Nanobody variants against an ABM domain-containing protein

The target is an ABM domain-containing protein from Actinomycetota.

Target sequence: MIAIVSHAWLLDDDPNARADAYSRITADFEAVHATIAGYRGRRLLHGNDDPRHIVNIRFFDRVEDYDELVAHPDYATWIARLSEHIEPRDPQKEILTLLLATDR

Starting nanobody, numbered sequentially rather than by an antibody scheme: QVQLQESGGGLVQAGGSLKLSCTASGLTSSIIFLGWFRQIARKKREFVASILLKNGKTNYLDSVKGRFIISRDDAKNTLYLQMNSLKPEDTAVYYCAALELSRSGSRIRIKLYWGQGTQVTVSS

In silico complex, binder last:
């Protein structure tokens, strides 16, 4: 299992409203992610010290499952909708191996 | 550097046809997707049609299936959208888009490039 960890920074005019919009847009596109058999969920996080900071963590069985997601025709629509709320800088995305997950 | 320029928009009667063109420059092997989006006034930008560059697979918004045809000419680096049986509801600014996806080790770069848009107006 792998994680895709993405960092983005919201536009500074109303970061809390931007975070809410980012979250709603992401929720609207969850059905697209759910069509990928190896998709295992997400954690969408908002910065406490920097209210512009967003961290999006998505879990997949394999990197090939992520490749299938980005090939989906609705993926570019999701990126376009999100891009209206974030600063125009290269997204920081990294592939990491999941070592441990514990639920409560 | 990826640059996209649309042309071919204009005013047309309902039931008519238009063909949009998008000239692309600076495309790299990391571009995985070429497509068309539209923005209807006071609405969200929405997907219209796409081609995956790996295998040539096309996809369409359900409401344009059978009316719109996406194609490309690799020799001219040009993407097309043939729009037939146009309806007033198709009135929008149409944008050409390219999606870059690349990896360097564990780092993923995703960038969406847009043209400036071309207006399509369909009169009743």
């Amino acid at each position: 299992m792998i994680a895709i960890v993405s960092h983005a920074w919201l536009l500074d005019d109303d970061p809390n409203a931007r975070a809410d919009a980012y979250s709603r847009i992401t929720a609207d596109f969850e059905a697209v992610h759910a069509t990928i058999a190896g998709y295992r969920g997400r954690r969408l996080l908002h910065g406490n010290d920097d209210p512009r900071h967003i961290v999006n963590i998505r879990f997949f069985d394999r990197v090939e499952d992520y490749d299938e997601l980005v090939a989906h025709p609705d993926y570019a629509t999701w990126i376009a909708r999100l891009s209206e709320h974030i600063e125009p800088r290269d997204p920081q995305k990294e592939i990491l191996t999941l070592l441990l997950a514990t639920d409560r | 550097q990826v640059q996209l320029q649309e042309s071919g928009g204009g005013l047309v009667q309902a039931g008519g046809s238009l063909k949009l063109s998008c000239t692309a420059s600076g495309l790299t092997s990391s571009i995985i997707f070429l497509g068309w989006f539209r923005q209807i006034a006071r609405k969200k930008r929405e997907f219209v049609a796409s081609i995956l560059l790996k295998n040539g697979k096309t996809n369409y918004l359900d409401s344009v299936k059978g009316r719109f045809i996406i194609s490309r000419d690799d020799a001219k680096n040009t993407l097309y959208l043939q729009m037939n049986s146009l309806k007033p509801e198709d009135t929008a600014v149409y944008y050409c888009a390219a999606l870059e996806l690349s990896r360097s080790g564990s780092r993923i770069r995703i960038k969406l490039y847009w043209g400036q848009g071309t207006q399509v107006t369909v009169s009743s």

All structures here are computed, and each shift in binding reflects a model's assessment of the predicted interface rather than a measurement.

The first mutant carries Arg103Tyr in the binder's CDR3, where the arginine forms a salt bridge with target Asp67 and rests against Ile95. Engineered into the starting nanobody, the change tightens predicted binding. The tyrosine hydrogen-bonds to Asp67 and lies against target Val63, Asp67 and Ile95. Its ring probably suits the nonpolar part of this patch while its hydroxyl still serves the acid. This mutant becomes the working design.

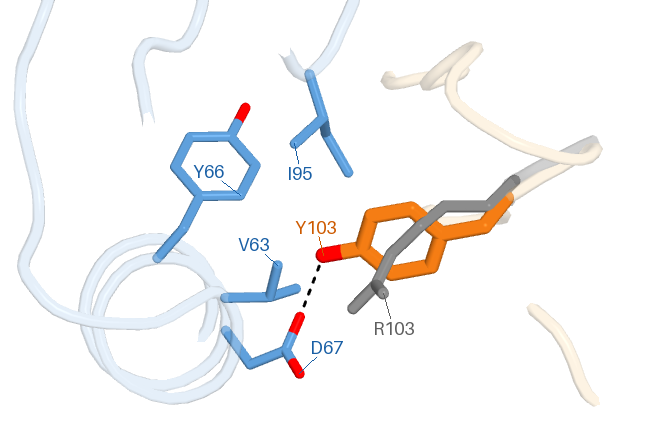
Arg103Tyr, with the old side chain in gray, the new one in orange, and target Val63, Tyr66, Asp67 and Ile95 in blue. Throughout, dashed lines are the polar contacts of just the one model drawn; the text counts only contacts that most of the models share.

In Phe33Arg/Leu53Tyr/Lys111Ser, the original CDR1 phenylalanine touches target Ala76, while Leu53 in CDR2 and Lys111 in CDR3 have no lasting contact with the target. Modelled binding after these changes is better than that of the working design. Arg33 hydrogen-bonds to the backbone of target Ala71 and leans on Pro73, whereas Tyr53 and Ser111 find no partner. Elsewhere, binder Arg45 gains a backbone hydrogen bond to target Arg81, and binder Leu52 loses touch with Ala71. Arg33 is a plausible source of the gain, but its effect is not isolated. All three changes are kept.

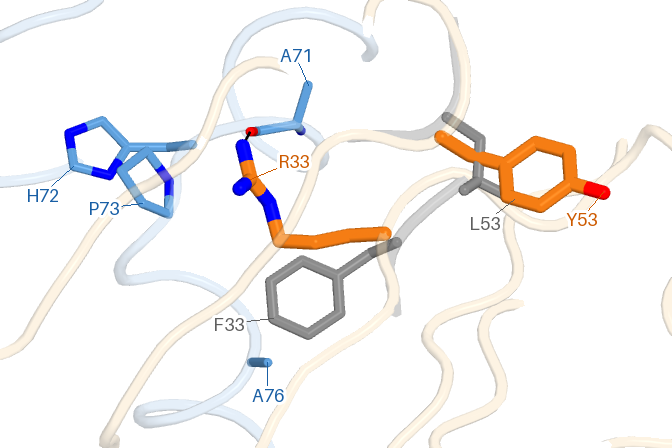
Phe33Arg and Leu53Tyr, shown with target Ala71, His72, Pro73 and Ala76.

The next mutant is Ser50Gly/Ser106Leu/Ile108Met. Ser50 in CDR2 grazes target Pro73. In CDR3, Ser106 and Ile108 hydrogen-bond, backbone to backbone, with target Ile95 and Lys93 respectively, and the isoleucine nestles among target Ile4, Tyr66, Lys93 and Ile95. If these changes are made, the target is expected to find the binder a far looser partner. The model cannot place the mutant reliably. A flexible methionine may fit the isoleucine's pocket poorly, though either other change could contribute. The working design stands.

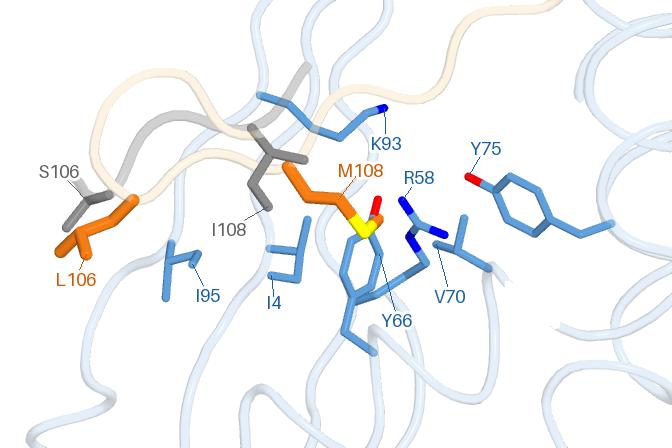
Ile108Met and Ser106Leu overlaid on the working design's pose, with target residues including Ile4, Tyr66, Lys93 and Ile95.

Ser30Asn/Ile32Val alters CDR1, where Ser30 makes no consistent target contact and Ile32 touches target Val70. The computed verdict on this mutant is an improved binder. Val32 meets both Val70 and Ala71, while Asn30 remains unengaged. Binder Leu99 also takes over from Ile110 in contacting target Tyr75. The smaller valine may let the loop settle more snugly against the target helix, although a contribution from Asn30 cannot be excluded. Both changes join the working design.

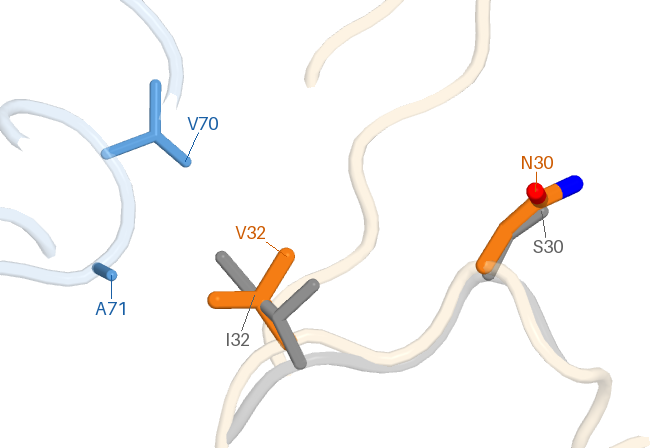
Ile32Val and Ser30Asn, shown with target Val70 and Ala71.

Val32Asn puts a polar amide in place of the valine that lies against target Val70 and Ala71. With this change, predicted affinity falls steeply. No dependable binding arrangement emerges. Asparagine is close to valine in size, so the likely difficulty is chemical: its amide would give up water to face side chains that offer no hydrogen bonds. Val32 stays.

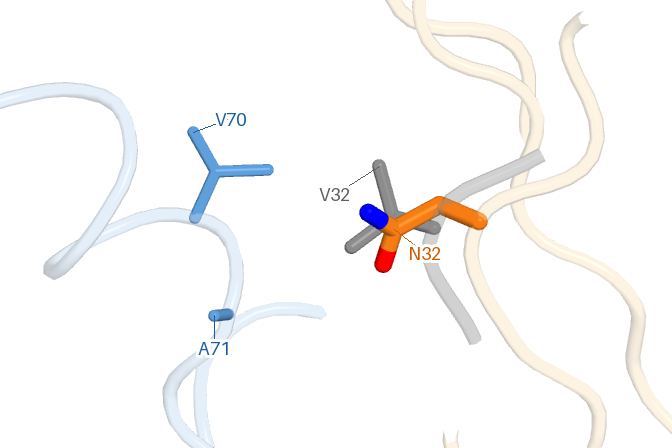
Val32Asn beside target Val70 and Ala71.

Leu112Met changes a CDR3 leucine that spans Ala76, Ile79 and Ala80 on a target helix. When binding is modelled, the result is a large loss relative to the working design. Methionine reaches only Ala76. Binder Arg45 also loses its hydrogen bond to target Arg81, and binder Ile110 trades target Val70 for Tyr75. The forked end of leucine appears to cover this helix face in a way that an unbranched chain does not, and Leu112 is retained.

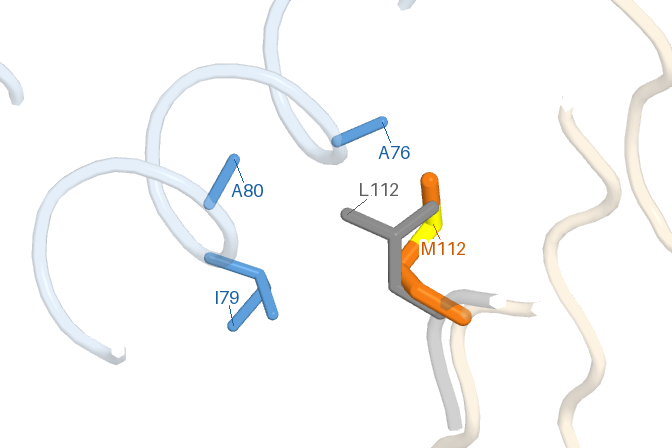
Leu112Met beside target Ala76, Ile79 and Ala80.

Arg33Val/Ile110Asn replaces the CDR1 arginine that bonds to the backbone of target Ala71 and touches Pro73, along with a CDR3 isoleucine that contacts target Val70 and Lys93. Engineered into the working design, the pair greatly loosens predicted binding. The new contacts are uncertain. Valine cannot supply the arginine's hydrogen bond, and asparagine puts a polar group at a packing position, so either could be responsible. Neither is kept.

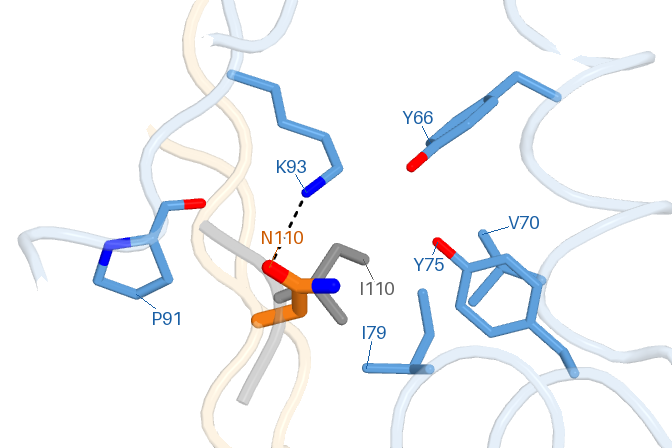
Ile110Asn among target Tyr66, Val70, Tyr75, Ile79, Pro91 and Lys93.

Leu99Ile/Ile110Gln lies within CDR3, where Leu99 rests on target Val70 and Tyr75, and Ile110 on Val70 and Lys93. Computed binding afterward is far worse than that of the working design, and the model settles on no clear complex. Moving the branch point at 99 and adding an amide at 110 may both disturb the nonpolar cluster around Val70, but their effects cannot be separated. The mutant is set aside.

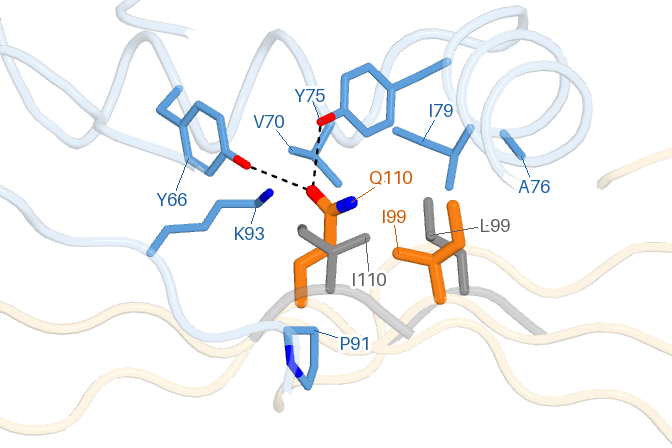
Ile110Gln and Leu99Ile, with target residues including Val70, Tyr75 and Lys93.

Val32Leu lengthens the CDR1 side chain that meets target Val70 and Ala71. If it is introduced, the target is predicted to find the binder a much looser partner. Leucine keeps Val70 but misses Ala71. Contact with target Tyr75 passes from binder Leu99 back to Ile110, and binder Arg109 picks up target Pro91. Taken with the isoleucine and asparagine variants, this suggests that position 32 suits a compact nonpolar side chain branched next to the backbone. The valine remains.

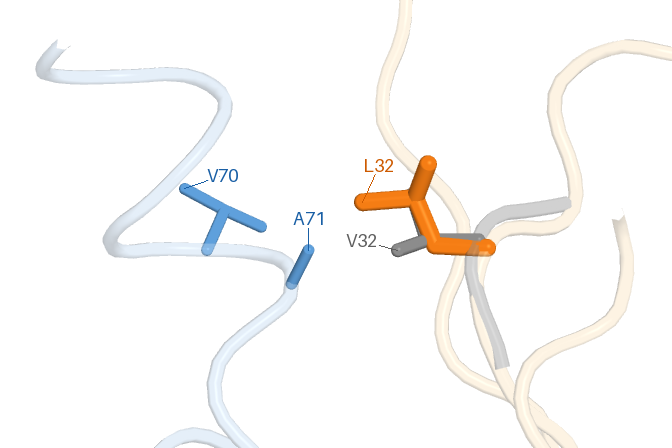
Val32Leu beside target Val70 and Ala71.

Ser50Leu/Leu101Val enlarges the CDR2 serine that brushes target Pro73 and shortens a CDR3 leucine that contacts target Val70. The predicted verdict is a severely impaired binder, with no trustworthy structure to inspect. Leucine might crowd the space near Pro73, or valine might fall short of Val70. The working design is unchanged.

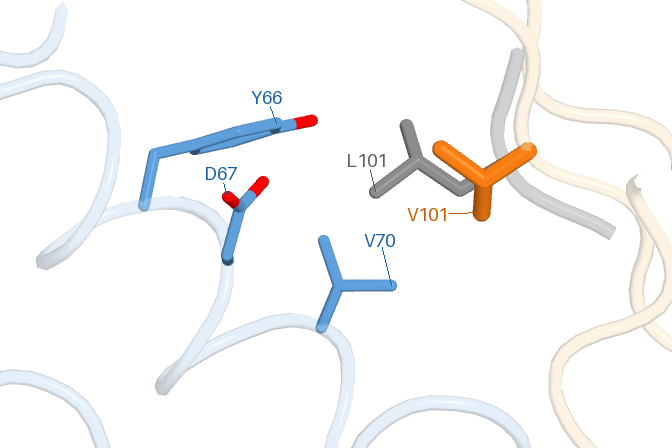
Leu101Val beside target Tyr66, Asp67 and Val70.

Ile108Val/Leu112Val trims two CDR3 side chains. Ile108 sits among target Ile4, Tyr66, Lys93 and Ile95, and Leu112 covers Ala76, Ile79 and Ala80. With both shortened, affinity is expected to drop sharply. The binder's position is left unresolved. Each change removes just one carbon, but together they probably leave gaps where close packing is needed. Both are discarded.

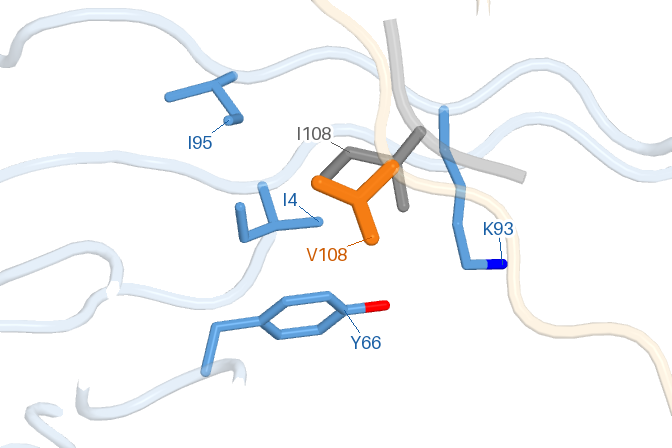
Ile108Val overlaid on the working design's pose, with target Ile4, Tyr66, Lys93 and Ile95.

Tyr103Phe/Ile108Asp/Leu112Phe changes those same two packing residues, together with the tyrosine that hydrogen-bonds to target Asp67. When binding is computed, the result is a heavy loss against the working design, and no convincing complex forms in the model. Burying a charged aspartate in a largely nonpolar pocket is likely to be costly, but the missing hydroxyl at 103 and the bulky ring at 112 are also suspects. None is carried forward.

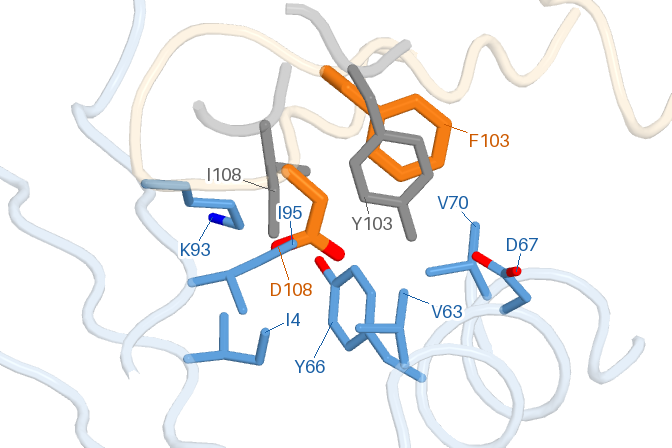
Ile108Asp and Tyr103Phe overlaid on the working design's pose, with target Ile4, Val63, Tyr66, Asp67, Val70, Lys93 and Ile95.

Tyr103Phe alone removes only the hydroxyl from the binder residue that touches target Val63 and Ile95 and bonds to Asp67. Engineered into the working design, it drastically loosens modelled binding. No new contacts can be assigned, but the comparison is informative. Both the original arginine and the tyrosine offer Asp67 a polar partner, whereas phenylalanine cannot. The ring by itself therefore seems insufficient, and Tyr103 is kept.

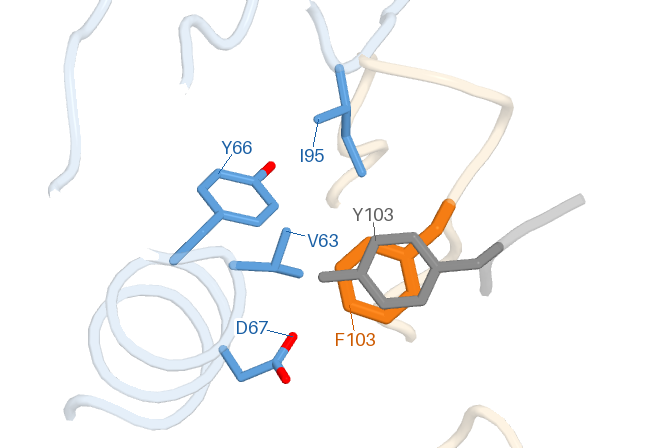
Tyr103Phe overlaid on the working design's pose, with target Val63, Tyr66, Asp67 and Ile95.

Tyr103Asn/Ile108Gly/Leu112Ile alters the CDR3 residues facing, respectively, target Asp67, the pocket by Ile4 and Tyr66, and the helix around Ile79. Predicted binding after these changes is far below that of the working design, with no well-defined placement. Asparagine is polar but may be too short to reach Asp67, glycine would leave the pocket empty, and isoleucine branches differently from leucine. The loss cannot be pinned on any one change, and the mutant is dropped.

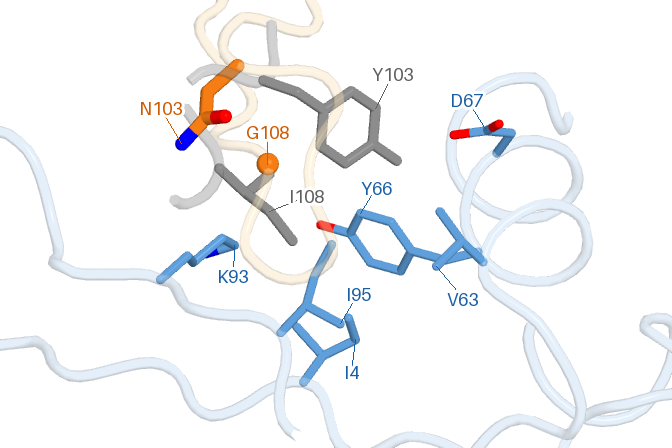
Ile108Gly and Tyr103Asn overlaid on the working design's pose, with target Ile4, Val63, Tyr66, Asp67, Lys93 and Ile95.

Asn59Ile replaces a CDR2 asparagine that lies against target Pro73. If this change is made, the target is expected to find the binder a far weaker partner. The model gives no reliable arrangement, and the asparagine's contact with the proline does not explain so large an effect. Asn59 stays.

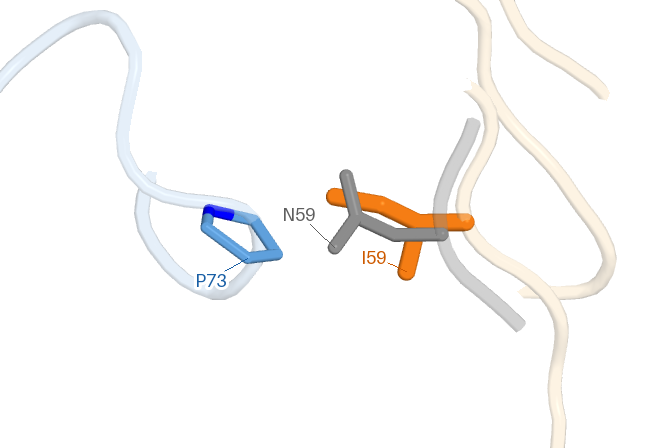
Asn59Ile beside target Pro73.

Leu99Trp puts a large aromatic side chain where the CDR3 leucine touches target Val70 and Tyr75. The computed verdict is a greatly impaired binder. Its contacts cannot be established, but the rigid indole is plausibly too bulky for the space that leucine occupies. Leu99 is retained.

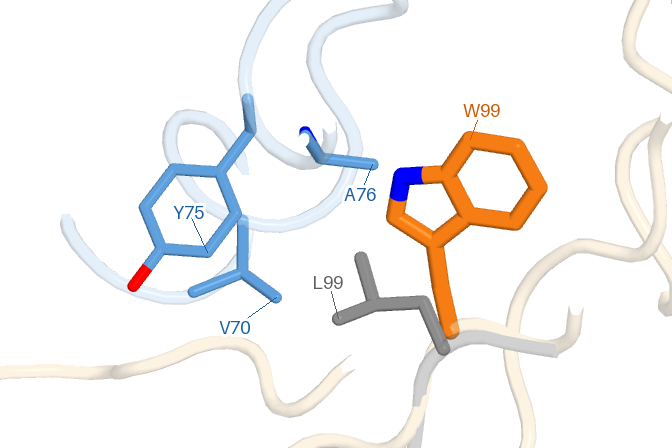
Leu99Trp overlaid on the working design's pose, with target Val70, Tyr75 and Ala76.

The best design overall is thus Ser30Asn/Ile32Val/Phe33Arg/Leu53Tyr/Arg103Tyr/Lys111Ser. Its interface is modelled with confidence, and it is predicted to bind far better than the starting nanobody.

Final sequence: QVQLQESGGGLVQAGGSLKLSCTASGLTSNIVRLGWFRQIARKKREFVASILYKNGKTNYLDSVKGRFIISRDDAKNTLYLQMNSLKPEDTAVYYCAALELSYSGSRIRISLYWGQGTQVTVSS

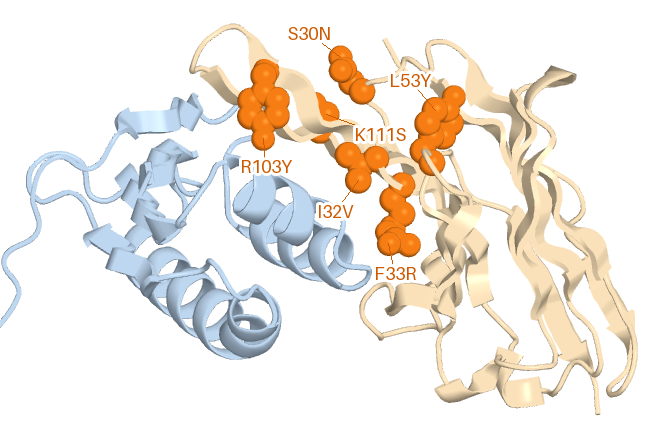
The whole final complex, with the target in pale blue, the binder in pale orange, and side chains that differ from the start as orange spheres.

Against this target, the predictions favor closely fitted aliphatic side chains, mostly in CDR3. Binder Ile108 fills the pocket formed by target Ile4, Tyr66, Lys93 and Ile95, and binder Leu112 covers target Ala76, Ile79 and Ala80. Binder Val32, Leu99, Leu101 and Ile110 gather around target Val70. Single changes support the preference for valine at 32 and leucine at 99 and 112, while the evidence for 101, 108 and 110 comes from contacts and combined changes.

The predictions also favor specific polar groups around this packing: tyrosine at 103 to bond with target Asp67, asparagine at 59 beside target Pro73, and probably arginine at 33 to reach the backbone of target Ala71. Binder Ser106 and Ile108 pair with the backbone of the target strand at Ile95 and Lys93. Other modelled contacts are untested, including salt bridges from binder Arg109 and Lys44 to target Asp90 and Glu84, and the framework rings of Phe37 and Trp114 against the target helix at Ala76 and Ala80.

On this computed evidence, a design should avoid polar or charged groups at the aliphatic positions, extra bulk at 32 or 99, and the loss of a polar partner for target Asp67. Even changes usually called conservative, such as Val32Leu, Leu112Met and Tyr103Phe, carry large predicted costs here.